User: A glutamate sits amid the strands of my target, a DUF1499 domain-containing protein from Actinomycetes, with small and hydrophobic residues around it. How does this nanobody meet that surface?

Target: MGFTASTTQAFQYSLPYEQVFNAAMSALQAVDKATLTGADINARFITFETPFSFTSYGERIVVGFIPNEQGVIVEVTCTTKGMPNLMQNGRNRKLIARFMDALSGLVQSTAVEVTAS

Starting nanobody: QVQLVESGGGMVQPGGSLRLSCAASGFTFSDSSFSWVRRAPGKGPEWVSYIVSGWVGTIYADSVKGRFTISRDNAKNTLYLQMNSLKPEDTALYYCARHYHDLSMHFTYWGQGTQVTVSS

In silico complex, binder last:
Amino acid sequence: MGFTASTTQAFQYSLPYEQVFNAAMSALQAVDKATLTGADINARFITFETPFSFTSYGERIVVGFIPNEQGVIVEVTCTTKGMPNLMQNGRNRKLIARFMDALSGLVQSTAVEVTAS
Amino acid sequence: QVQLVESGGGMVQPGGSLRLSCAASGFTFSDSSFSWVRRAPGKGPEWVSYIVSGWVGTIYADSVKGRFTISRDNAKNTLYLQMNSLKPEDTALYYCARHYHDLSMHFTYWGQGTQVTVSS
Repeated sequence: MGFTASTTQAFQYSLPYEQVFNAAMSALQAVDKATLTGADINARFITFETPFSFTSYGERIVVGFIPNEQGVIVEVTCTTKGMPNLMQNGRNRKLIARFMDALSGLVQSTAVEVTAS
Repeated sequence: QVQLVESGGGMVQPGGSLRLSCAASGFTFSDSSFSWVRRAPGKGPEWVSYIVSGWVGTIYADSVKGRFTISRDNAKNTLYLQMNSLKPEDTALYYCARHYHDLSMHFTYWGQGTQVTVSS
């Protein structure tokens, strides 16, 4: 039996897309043992993954970029590479937060999380 | 086969309301995030609103805040845009856009659009 669990969060930056994309390429280094697996500034995505460990099957992270009139939405999806554990949603959110904190630090700007209003 | 079919457009007077629908098929609706995007005559695409997958999170273009509401019904595989207090400048072809990812790529898929015309 194989299935995955995904967590998606979205964040609005008030900055030009290319600036945020370039910073995001560096921000993945703040995610422990992350390995870049793909990036395309024209197709507006970055992908990276984390390895298998005692506590996790590892994750794949897809960062999508959606430019808009306010700047760019950064859409981050964290998906398990295998069977999710009991705390997988919390782990996914922690990984996303670490990436987003690094990104915000690099661009010296805080994103607004897209939440219910 | 991914399909996005917009409907609910039409002609209304300024101050009127319309509700647009985007019927989706061929994919797991609840796992996708969506945008509404509009294209007015002679202009490029203008982003209108975004709704995240998994959580009920929304964001709006400044020009529509307080007047438009994006929502979704995961049981009906349908995305909505409630448009109130319509203005002539809202006249446009409105598209829904699906933001999709697999384990290696992120994509955007588009519907065919539905026309909204606001005139007296």

Reply: Every structure and binding change here is a computed prediction, not an observation. Numbering runs sequentially along each chain, without an antibody scheme.

The glutamate is target E75, which hydrogen bonds with binder S33 in CDR1, Y50 in CDR2 and H106 in CDR3.

User: What does H106->F do as a first step?

Reply: It ranks worse than the start. The histidine lies against target G64 and bonds to E75, which phenylalanine cannot do. The variant has no reliable pose, so its new contacts are unknown.

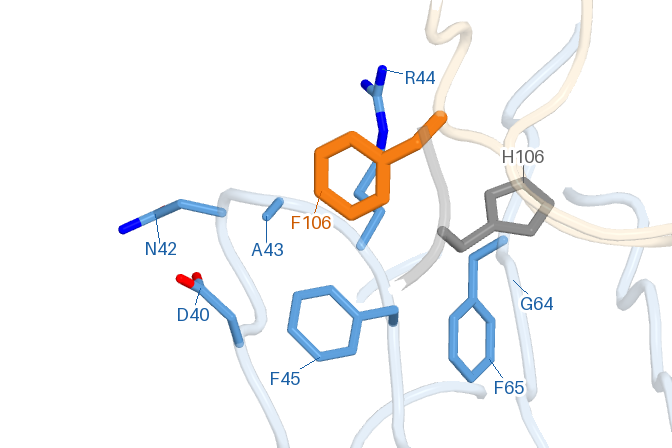
Binder H106->F is overlaid near target F45 and G64, with the old side chain gray, the new one orange and target residues blue. Only one of the repeated predictions is pictured each time, with dashes for its possible hydrogen bonds; a bond that most other predictions lack is treated as absent in the text.

User: And V56->G + H106->F?

Reply: The pair scores below the start. Binder V56 in CDR2 only grazes target A116, and removing its side chain does not rescue the phenylalanine. The docking is again uncertain.

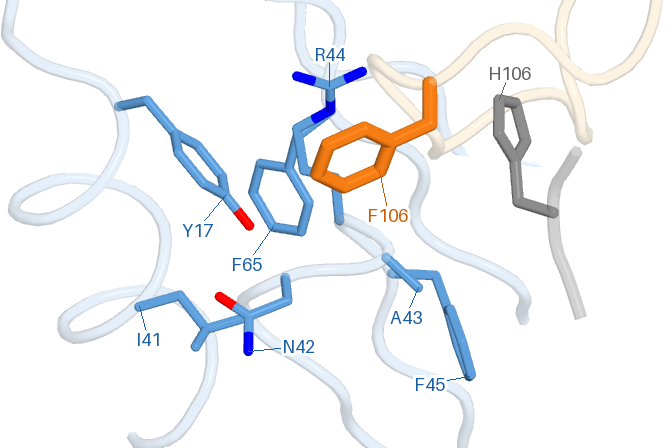
Binder H106->F is overlaid near target R44, F45 and F65.

User: What about S53->M + V56->M?

Reply: This variant is predicted to bind more weakly. Methionine cannot replace the hydroxyl of binder S53, which hydrogen bonds to target T8, but neither CDR2 mutation is isolated and no dependable structure emerges.

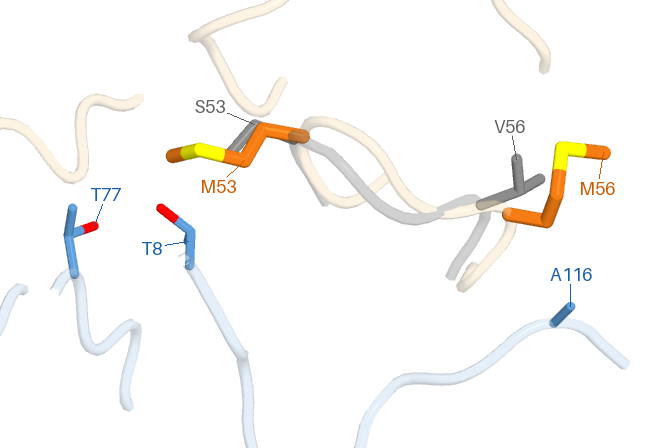
Binder S53->M + V56->M is overlaid near target T8, T77 and A116.

User: How does M105->I fare?

Reply: It ranks worse. Binder M105 in CDR3 rests against target F45. A branched side chain may fit there less easily, though the variant cannot be placed well enough to tell.

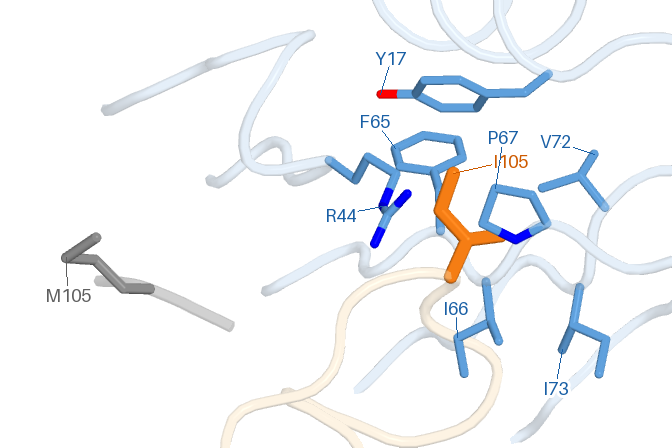
Binder M105->I is overlaid near target R44, F65 and I66.

User: And T58->H?

Reply: The mutation is predicted to be harmful. Binder T58 in CDR2 pairs backbone to backbone with target T115. Histidine could in principle do likewise, and with its placement unresolved, the contacts offer no explanation.

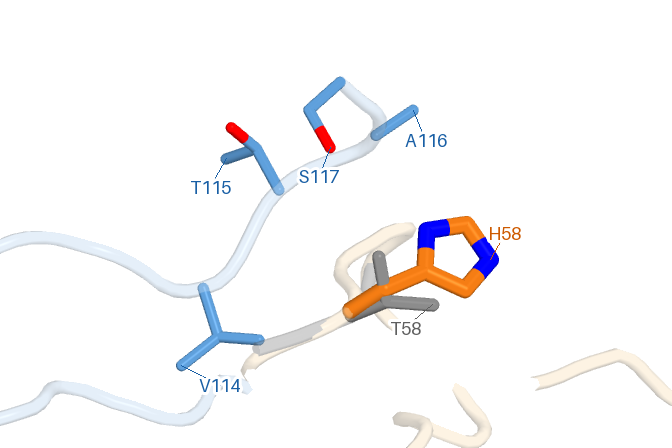
Binder T58->H is overlaid near target V114, T115 and A116.

User: What about G57->D next door?

Reply: It scores below the start, which remains the running best. Binder G57 skims target V114, T115 and A116. Aspartate might crowd that loop or strain CDR2, but no trustworthy pose shows this.

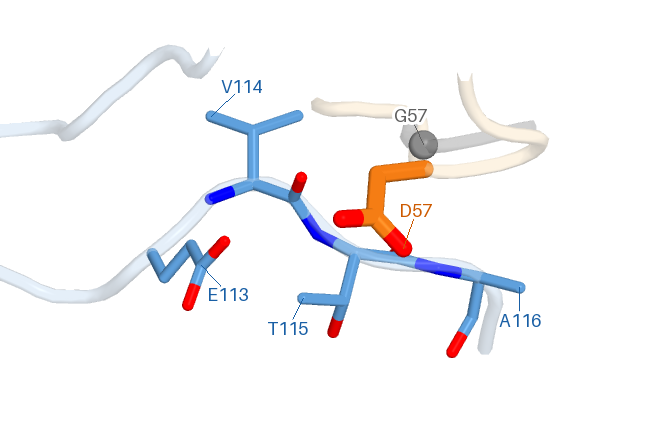
Binder G57->D is overlaid near target E113 through A116.

User: What happens with V52->L + M105->G?

Reply: The pair is predicted to bind more tightly and becomes the running best. In CDR2, leucine keeps valine's light contact with target T8 and A10 and also brushes Q9 and V114. In CDR3, glycine gives up methionine's packing against target F45, only grazing it, T47 and V62. Binder I59 gains contact with target I73, and binder H106 with target I66. The interface may settle more closely, but neither mutation can take the credit alone.

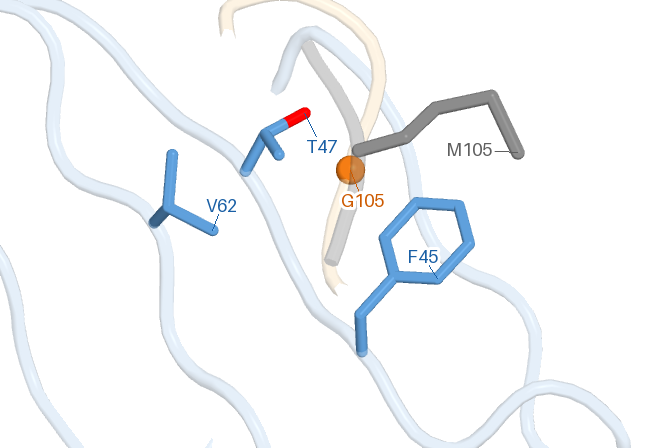
Binder M105->G is shown with target F45, T47 and V62.

User: What does H106->F do on this background?

Reply: Here it ranks better and is carried forward. Phenylalanine keeps histidine's contacts with target F45, G64 and I66, and leans against E75 instead of bonding to it. Since the same mutation ranks worse on the starting design, its value depends on context. Perhaps removing the neighboring methionine leaves room for the ring, although binder L52 differs too.

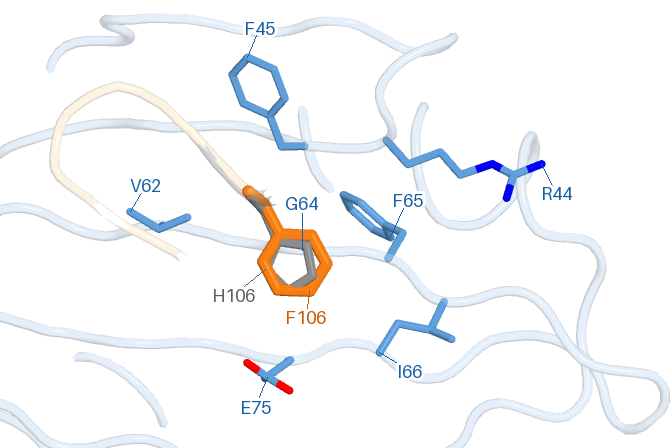
Binder H106->F is shown with target F45, G64, I66 and E75.

User: And Y50->R?

Reply: It scores far below the running best. Binder Y50 nestles against target A10, I66, I73 and V114 while bonding to E75. Arginine could pair with a glutamate, but its charge probably suits that hydrophobic patch poorly. No convincing complex emerges.

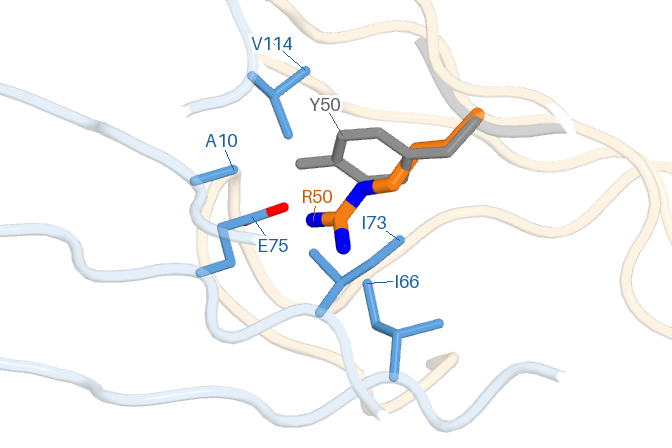
Binder Y50->R is overlaid near target A10, I66, I73 and E75.

User: How about Y50->L?

Reply: That also ranks far worse, with no settled pose. Leucine is hydrophobic but lacks tyrosine's reach and hydroxyl, suggesting that greasiness alone is not enough beside target E75.

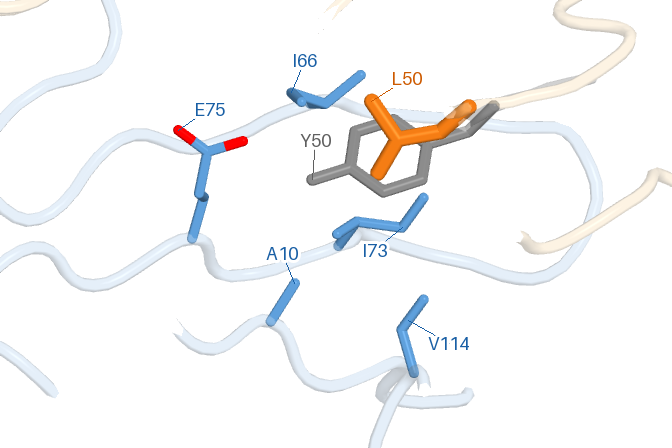
Binder Y50->L is shown with target I66, I73, E75 and V114.

User: What does L52->Q do?

Reply: It is predicted to bind more weakly. Glutamine sits more firmly against target A10 but loses leucine's glancing contacts with T8 and V114, while binder framework residue W47 leaves target I73. Burying an amide without a bonding partner may be the cost.

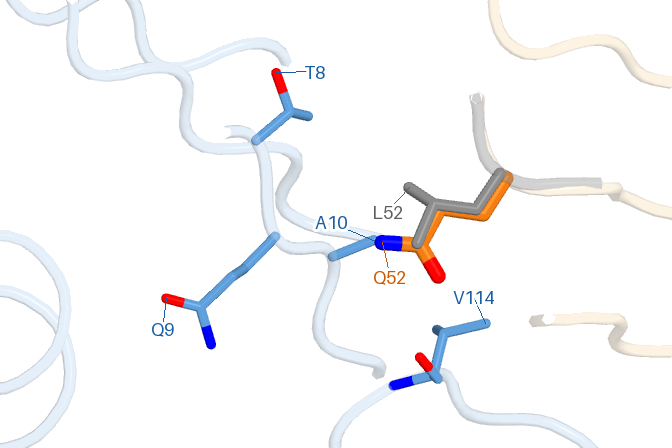
Binder L52->Q is shown with target T8, A10 and V114.

User: And H101->M?

Reply: This step ranks worse. Methionine keeps the CDR3 histidine's contacts with target V62 and T77 and adds E75. Binder V56 trades packing against target A116 for a backbone hydrogen bond, and binder W47 loses target I73. These mixed changes do not clearly explain the result.

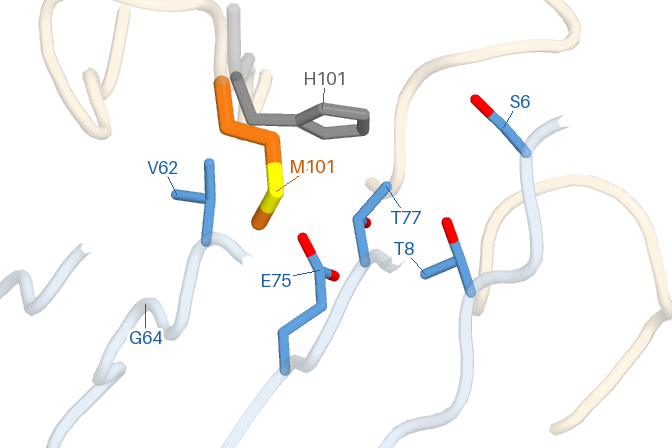
Binder H101->M is shown with target V62, E75 and T77.

User: What about V56->G by itself?

Reply: It scores far above the running best and takes its place. Valine by now presses against target A116, which glycine only brushes. Binder W47 also loses target I73, and binder F106 loses target F45, so added contact is not the explanation. Glycine may let CDR2 adopt a more comfortable turn. Its earlier pairing with H106->F, on the starting background, gives no sign of this benefit.

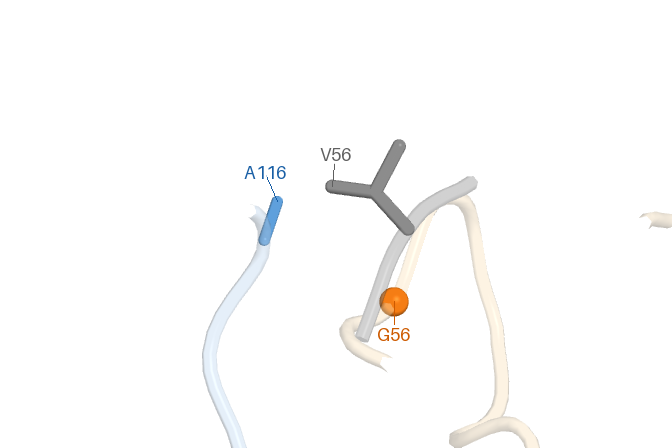
Binder V56->G is shown with target A116.

User: How does S33->H fare?

Reply: It is predicted to be very harmful. Serine's hydrogen bond to target E75 gives way to a ring pressed against T8 and E75. Contacts shift elsewhere: binder I59 moves from target I73 to Q12, binder D62 loses its backbone bond to target E69, and binder W47 and F106 regain target I73 and F45, respectively. The larger side chain probably displaces the binder as well as costing a bond.

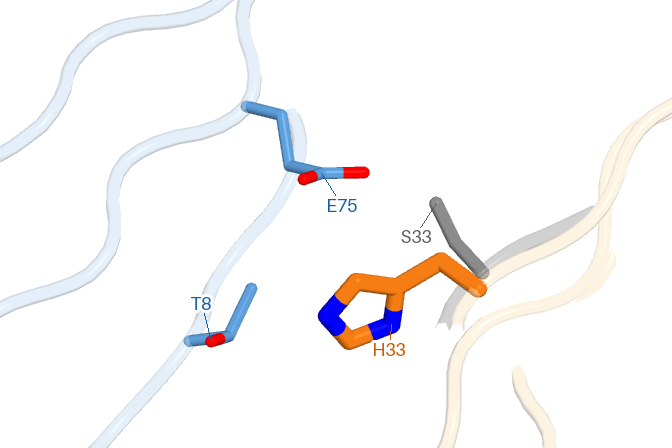
Binder S33->H is shown with target T8 and E75.

User: And Y50->W?

Reply: Tryptophan ranks far worse and cannot be positioned with confidence. It is aromatic, but bulkier and without the hydroxyl that meets target E75. Together with arginine and leucine, it suggests that this position depends on both tyrosine's shape and its polar tip.

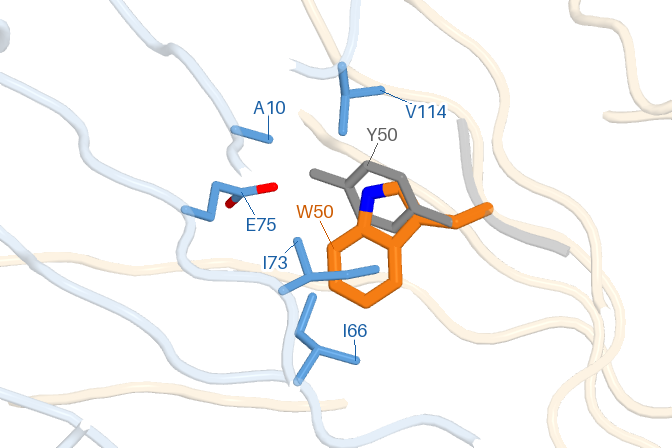
Binder Y50->W is overlaid near target A10, I66, I73 and E75.

User: What about D102->T + F106->A?

Reply: The pair scores below the running best. Binder position 102 in CDR3 just skims target V62 either way. Alanine abandons the ring's contacts with target G64, I66 and E75, merely grazing A43 and F45. Binder H101 gains a hydrogen bond to target E75 and binder I59 reaches target Q12, without making up the difference. Losing the ring is the likelier cause, though it is not isolated.

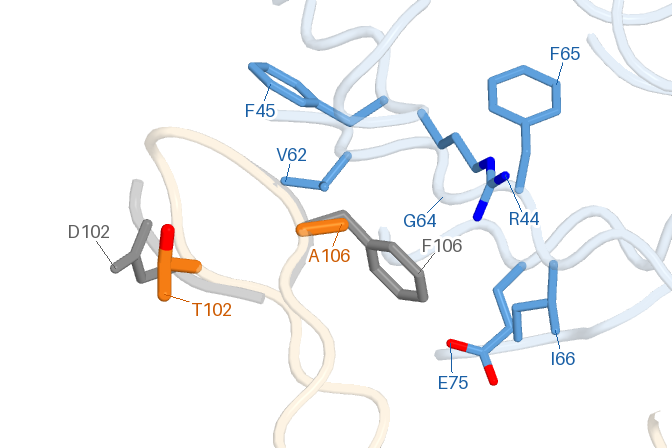
Binder D102->T + F106->A is shown with target F45, V62, G64 and I66.

User: Where does that leave the design?

Reply: The overall best carries V52->L + V56->G + M105->G + H106->F. It ranks far better than the start, and its interface is predicted with confidence.

Best design: QVQLVESGGGMVQPGGSLRLSCAASGFTFSDSSFSWVRRAPGKGPEWVSYILSGWGGTIYADSVKGRFTISRDNAKNTLYLQMNSLKPEDTALYYCARHYHDLSGFFTYWGQGTQVTVSS

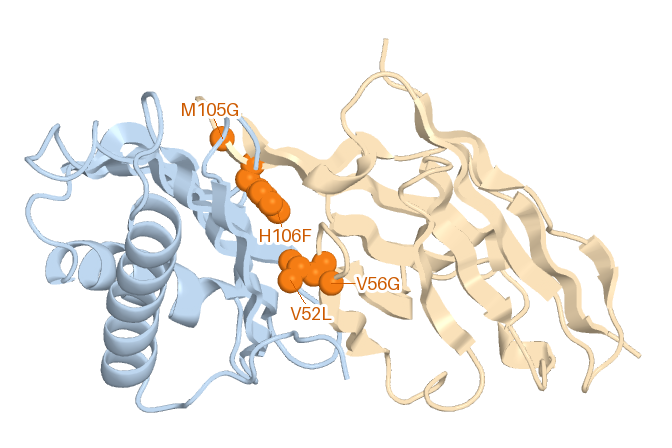
The whole complex shows the target in pale blue and the binder in pale orange, with side chains that differ from the start as orange spheres.

User: What does this target want from a binder?

Reply: The predictions favor hydroxyls directed at target E75, with hydrophobic packing around them. On the binder, that means a small serine at 33 and a tyrosine at 50, whose ring covers target A10, I66, I73 and V114. They also favor histidine at 101 against target V62 and T77, and phenylalanine at 106 over target G64 and I66, provided binder L52 and G105 are present. On that background, glycine is strongly preferred to valine at 56.

Binder I59, H99 and L103 add packing, while framework residues W47, Y60 and D62 hold the target loop from N68 to Q70, though none of these is varied here.

The predictions argue against replacing binder Y50, putting a bulky ring at 33 or an amide at 52, and assuming that a mutation behaves the same once its neighbors change.